# Designing a minibinder against bacterial ribosomal protein L14

The target was bacterial ribosomal protein L14: MKIEHLALMMKDPVAAAKWYSDNLRFTVIKQMNISPFAHFIADHPKKILLEIFRLPDKIVPDYRSLDPVIMHLGFSVLDIETTYQKLVSAGAEVVSEISVSENGDKMAMLRDPWGLPIQLIKRGMSLV

The starting binder was: SKKTAEKYLDKALDVVYKLYKGYSDKNLIRLQDLLVEFAKEVEKLDDKELVKQLRFILEDIQQLLKVSGTKNPEVLRKAKRAEIYANRVFSKQ

A model of the two together, with the target as the first chain:
Amino acid sequence: MKIEHLALMMKDPVAAAKWYSDNLRFTVIKQMNISPFAHFIADHPKKILLEIFRLPDKIVPDYRSLDPVIMHLGFSVLDIETTYQKLVSAGAEVVSEISVSENGDKMAMLRDPWGLPIQLIKRGMSLV
Amino acid sequence: SKKTAEKYLDKALDVVYKLYKGYSDKNLIRLQDLLVEFAKEVEKLDDKELVKQLRFILEDIQQLLKVSGTKNPEVLRKAKRAEIYANRVFSKQ
């Protein structure tokens, strides 16, 4: 078995799917043009799906108030410096600037425009 | 055909996935060769999504060249070839 998708509610699934597609190289695989506006977006290698949707009778979490260590999307990046600057220019918020750990990993913590924590990672030694 | 282009794209994305796990000159060369075959098929089509995917793969190659610091002459030669084929597609847009 493998993880097929992660589902999360966002206030504006259409705008979020567009932002992820424009800036994090996601591709929309499937979408609903009516409520709950579910958008299934695939990462660049098409290995992981996000399902972004909005149920009108449910509370969308205040992701901006969420400590990023509790939950975040981690992205493996080829060039963390270029990706960091591109995302900030596209409206991402900085939580932690690029730093290097003792084991050689480069990391940054950002938030998307809706406050969802997103981590950029360039590992010195690949996890998987 | 679009089916053939999508087959090359799928193969290229599998190699991109391997390169995210760990760099090797061998896999970068394979990605460059796959991009050329993908670009040849995309050039025959009018498909904005496939052009977008071609651009992403070219960007991956450029980032990998930068961060790897590779001096391998085959990698460097094939990088130029890949850019030429991709730019033919982009110039038609």

All structures and binding effects described here were predicted by computation, not measured in a laboratory.

## Trial 1: L64→F

The L64→F variant was predicted to be far less able to bind the target than the starting design. L64, on the binder's third helix, had rested against target L78, pairing two hydrophobic side chains. With phenylalanine there, the binder could not be placed reliably on the target. The aromatic ring may have been a poor fit for a space suited to leucine.

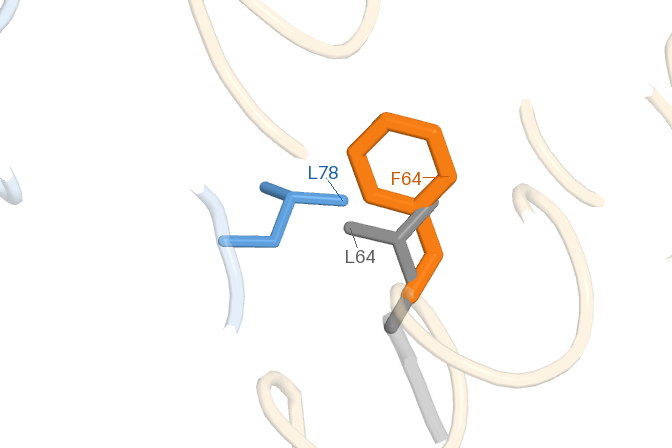
Binder mutation L64→F beside target L78, with the old side chain in gray, the new one in orange and the target residue in blue. These views use one predicted model apiece and draw its polar contacts as dashes; the text counts only contacts that most of the models share.

## Trial 2: D60→Y

For D60→Y, the forecast was much worse binding. D60, also on helix 3, had formed a salt bridge with target R25, a hydrogen bond with target H44 and a packing contact with target L78. The tyrosine variant gave no trustworthy model of the complex, perhaps because its ring was too large for this junction.

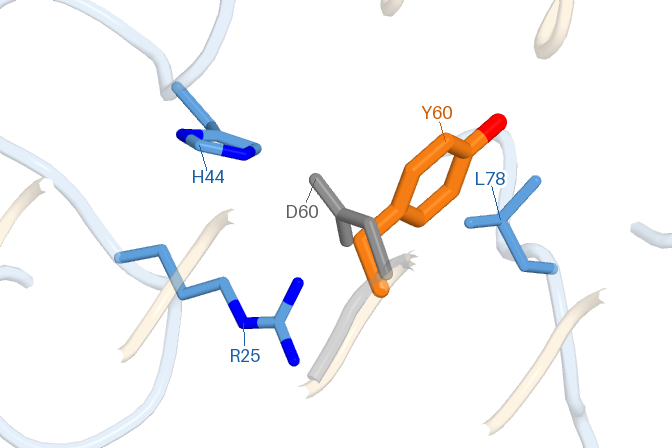
D60→Y laid onto the earlier design's pose, with target R25, H44 and L78.

## Trial 3: F56→W

The model indicated that F56→W strengthened the interface, and this variant became the best design so far. On helix 3, phenylalanine had lain against target R25 and H44. Tryptophan kept both contacts and also reached target F26, so its larger ring system plausibly helped by covering more of the target's surface.

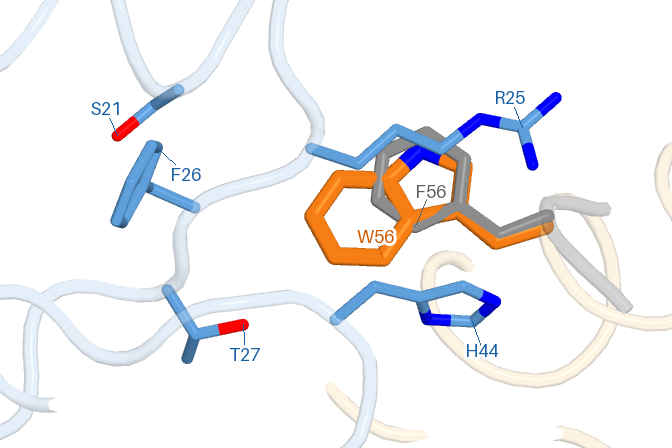
F56→W with target S21, R25, F26, T27 and H44.

## Trial 4: D60→L

D60→L was expected to leave the binder about as able to bind as the best design so far, and it was not carried forward. Leucine kept the contact with target L78 but gave up the salt bridge to target R25 and the hydrogen bond to target H44. Leucine branches at the same carbon as aspartate, so it may have fitted the same space, with hydrophobic contact making up for the lost polar bonds.

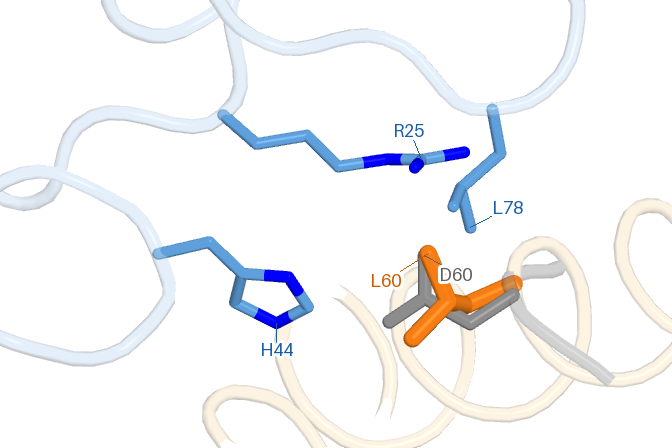
D60→L with target R25, H44 and L78.

## Trial 5: D60→E

In short, the prediction for D60→E was far worse binding. Aspartate had engaged target R25, H44 and L78, whereas the glutamate variant had no dependable placement. The mutation preserved the negative charge and added only a methylene group. Together with the leucine result, this suggested that length mattered more than charge at binder position 60.

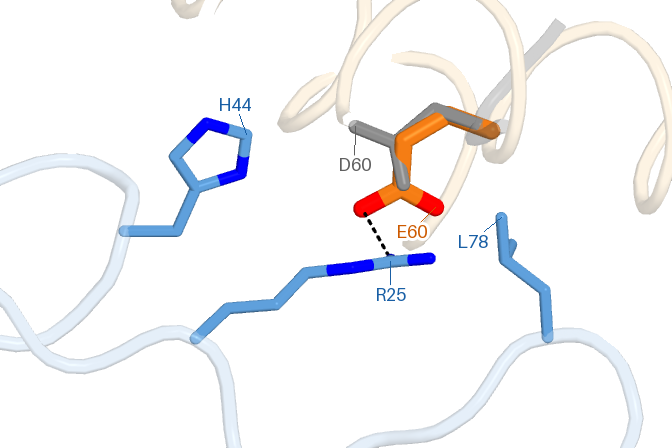
D60→E beside target R25, H44 and L78.

## Trial 6: V67→N

According to the model, V67→N weakened the interface. Valine, on helix 3, had sat against target D79, while asparagine instead made a hydrogen bond to the backbone of target L78. Next door, binder K66 lost its salt bridge with target D79 and its hydrogen bond to target T82. The new bond apparently did not repay these losses, which illustrates why a mutation's neighbours need checking too.

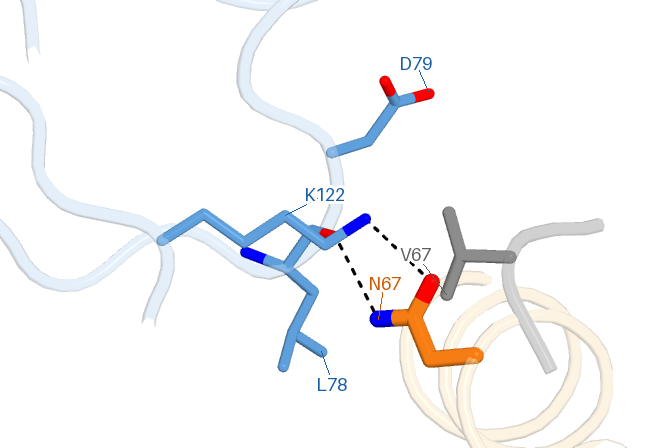
V67→N with target L78, D79 and K122.

## Trial 7: D60→Q

The D60→Q variant was computed to be much less able to bind. No reliable complex emerged to show what became of aspartate's contacts with target R25, H44 and L78. Glutamine is neutral but about as long as glutamate, so the result supported the inference that side chains reaching farther than aspartate or leucine did not fit.

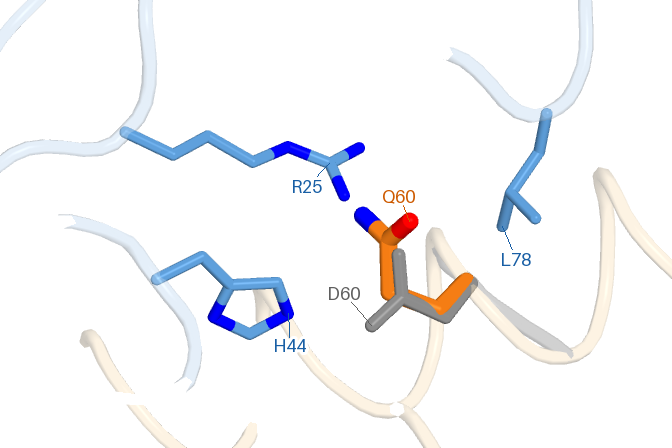
D60→Q laid onto the earlier design's pose, with target R25, H44 and L78.

## Trial 8: Y20→F

The computed verdict on Y20→F was worse binding. Y20, on the binder's first helix, had lain along target S76, V77 and L78, and phenylalanine touched the same residues. The contacts therefore did not explain the decline, although the comparison implied some role for tyrosine's hydroxyl, the only group removed.

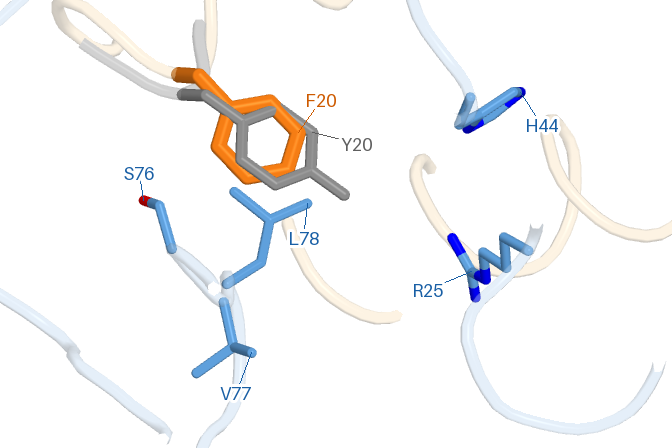
Y20→F with target R25, H44, S76, V77 and L78.

## Trial 9: W56→T

In the model, W56→T loosened the interface relative to the best design so far. Threonine still met target R25 and H44 but no longer reached target F26, while binder D60 gained a packing contact with target H44. The small, neutral side chain may have surrendered tryptophan's broad surface without offering enough in exchange.

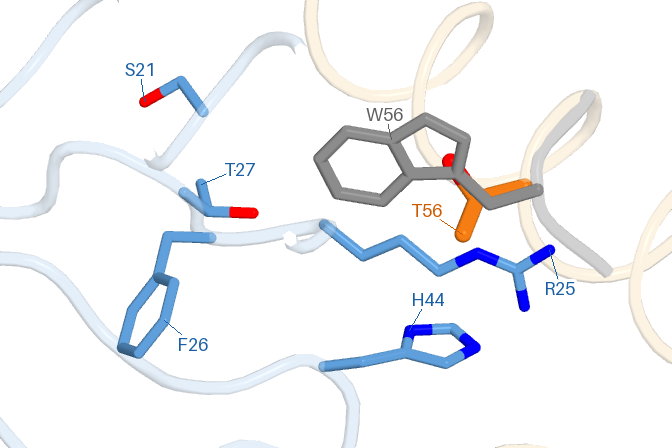
W56→T with target S21, R25, F26, T27 and H44.

## Trial 10: L64→I

L64→I was predicted to leave the binder less able to bind. Both side chains touched target L78, so the contacts alone gave no explanation. Isoleucine matches leucine in size but branches closer to the backbone, which could have altered the fit or suited helix 3 less well.

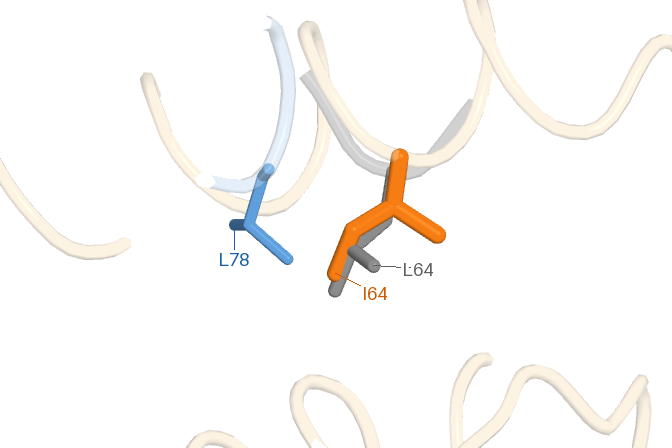
L64→I beside target L78.

## Trial 11: E59→Y

For E59→Y, the calculation pointed to far worse binding. E59, on helix 3, had formed a salt bridge with target R25, and the tyrosine variant could not be positioned with any certainty. Losing the negative charge beside that arginine was one plausible cause and adding a bulky ring was another; this trial could not separate them.

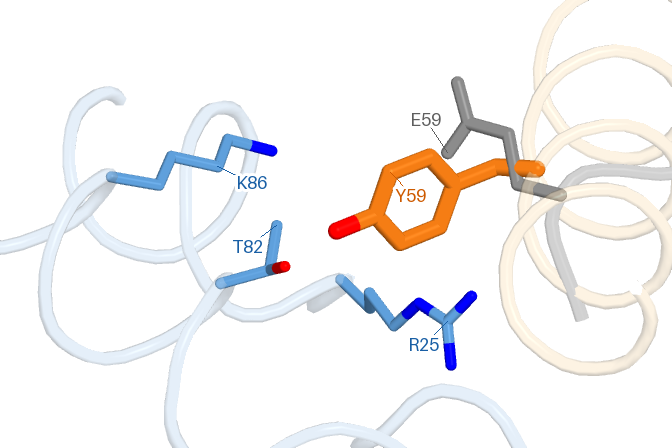
E59→Y with target R25, T82 and K86.

## Trial 12: L9→Q

Modelling suggested that L9→Q left the interface about as strong as before, and the mutation was not kept. Leucine, on helix 1, had only grazed target K46, and glutamine did the same. Such marginal contact probably explained why a polar side chain could stand in for a hydrophobic one.

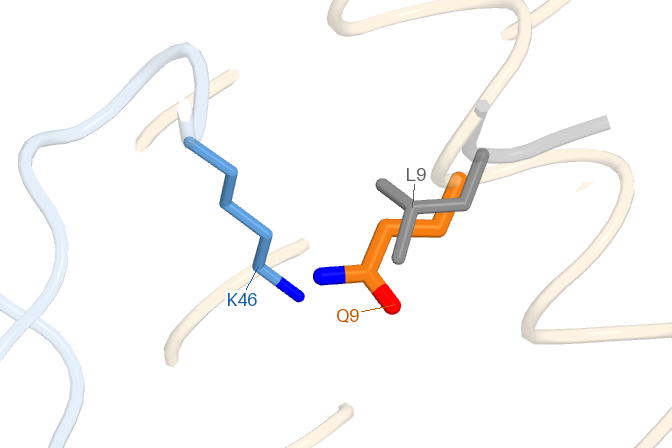
L9→Q beside target K46.

## Trial 13: Y20→M

The Y20→M variant was expected to bind less well. Where tyrosine had spanned target S76, V77 and L78, methionine met only L78, and binder Y17 also lost its contact with target P45. A flexible chain seemed unable to cover the same surface. Since phenylalanine had also fallen short, the position appeared to favor the ring and hydroxyl together.

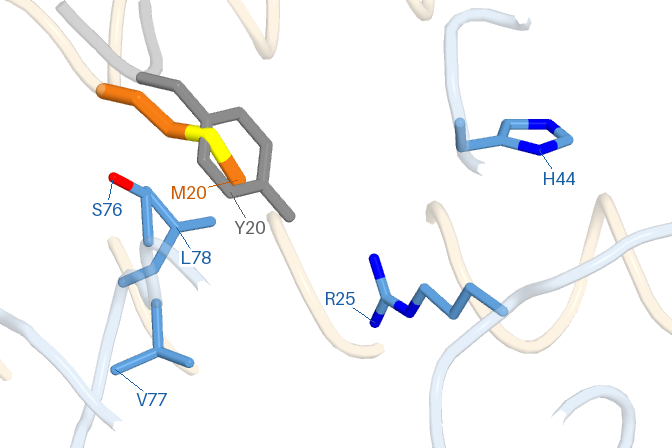
Y20→M with target R25, H44, S76, V77 and L78.

## Trial 14: I57→T

The prediction for I57→T was much poorer binding. I57, on helix 3, had merely brushed target H44, yet the threonine variant yielded no convincing complex. So slight a contact did not account for so large an effect. Isoleucine may have supported the binder's own hydrophobic packing, a job that the smaller, polar threonine would do poorly.

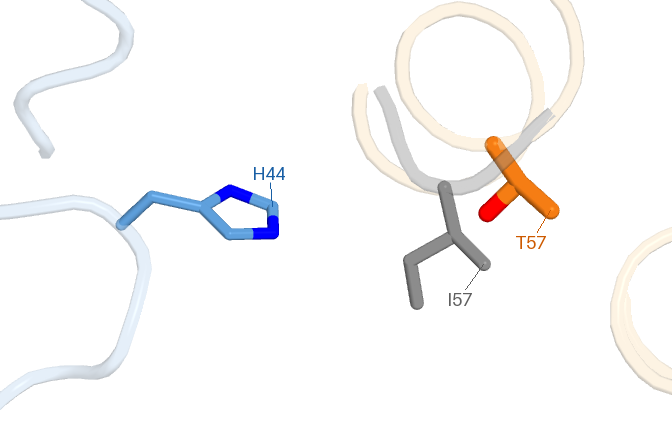
I57→T beside target H44.

## Trial 15: L64→V

The model indicated that L64→V weakened the interface. Valine, like leucine, touched target L78, but it is shorter and shares isoleucine's branching near the backbone. With phenylalanine, isoleucine and valine all faring worse, binder position 64 seemed to call for leucine's particular shape as well as its hydrophobic character.

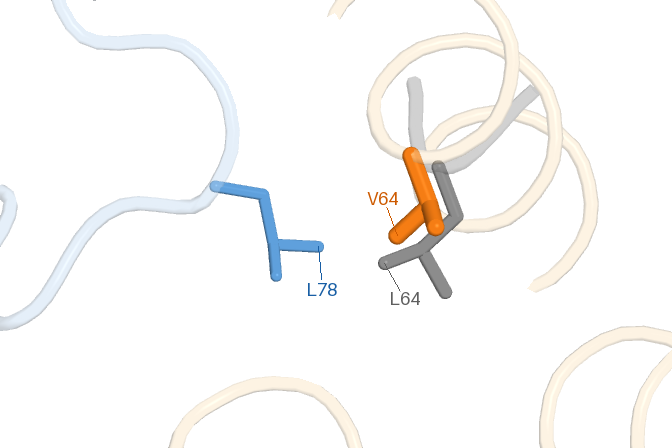
L64→V beside target L78.

## Trial 16: W56→D

W56→D was predicted to leave the binder far better able to bind, and this variant became the best design so far. Tryptophan had covered target R25, F26 and H44, whereas aspartate lay against R25 alone. New contacts appeared elsewhere: binder Y20 met target H44, binder E49 met target T27, and binder K52 made a hydrogen bond to the backbone of target S21.

Aspartate's negative charge may have suited the positive target R25, although no salt bridge between them was modelled. Removing the large ring may also have let nearby binder residues settle closer. Small size alone was an unlikely explanation, because threonine had done worse than tryptophan.

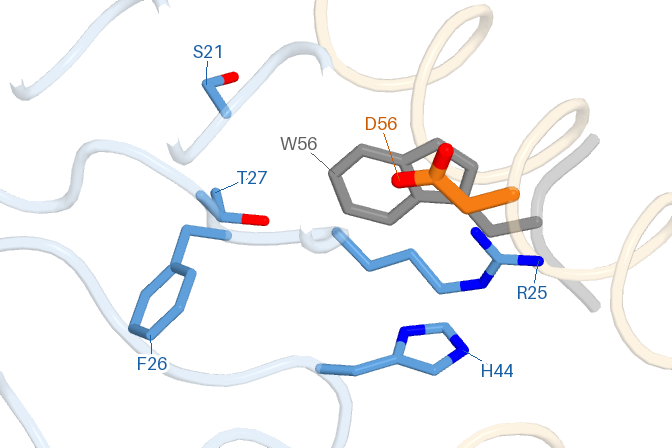
W56→D with target S21, R25, F26, T27 and H44.

## Trial 17: K21→D

For K21→D, made on the design carrying D56, the forecast was far worse binding. K21, on helix 1, had leaned against target V128, and the aspartate variant found no well-defined position on the target. The mutation both shortened the side chain and reversed its charge, and either change could have been responsible.

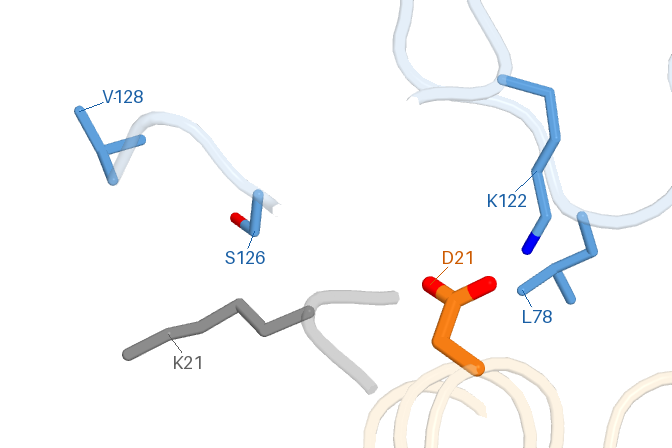
K21→D laid onto the earlier design's pose, with target L78, K122, S126 and V128.

## The resulting design

The best design overall came from trial 16: SKKTAEKYLDKALDVVYKLYKGYSDKNLIRLQDLLVEFAKEVEKLDDKELVKQLRDILEDIQQLLKVSGTKNPEVLRKAKRAEIYANRVFSKQ

It differed from the start only by F56→D, reached by way of tryptophan. It was predicted to bind far better than the starting design, and its interface was modelled with confidence.

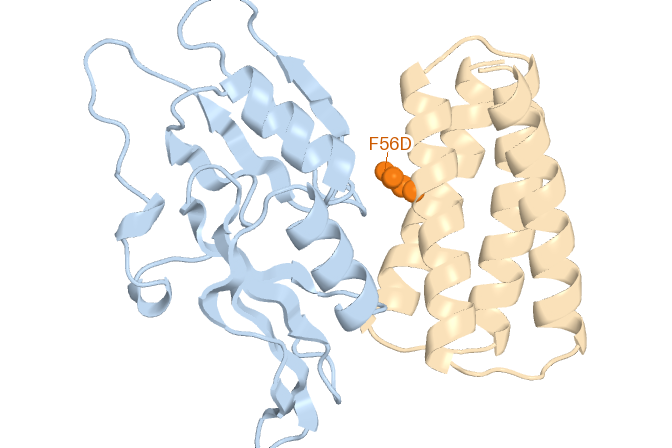
The whole final complex, with the target in pale blue, the binder in pale orange and the side chain changed by F56→D as orange spheres.

## What this target wants from a binder

The predictions favored acidic side chains on binder helix 3 around target R25. In the final model, binder D56 lay against that arginine, binder E59 formed salt bridges with it and target K86, and binder D60 linked it with target H44 and L78. Aspartate was the best residue tried at position 56, despite tryptophan's wider reach. Position 60 favored a short side chain, accepting aspartate or leucine but not glutamate, glutamine or tyrosine.

Along target S76 to D79, the predictions favored specific shapes in the binder: tyrosine at 20 over phenylalanine or methionine, leucine at 64 over aromatic or beta-branched residues, and valine at 67 over asparagine. Keeping that valine also preserved the bonds from binder K66 to target D79 and T82.

The predictions argued against tyrosine in place of the binder's acidic E59, aspartate in place of its long, basic K21, and threonine in place of its hydrophobic I57. Light contact with the target was no guarantee that a position could be changed: binder L9 tolerated a polar replacement, while I57 did not.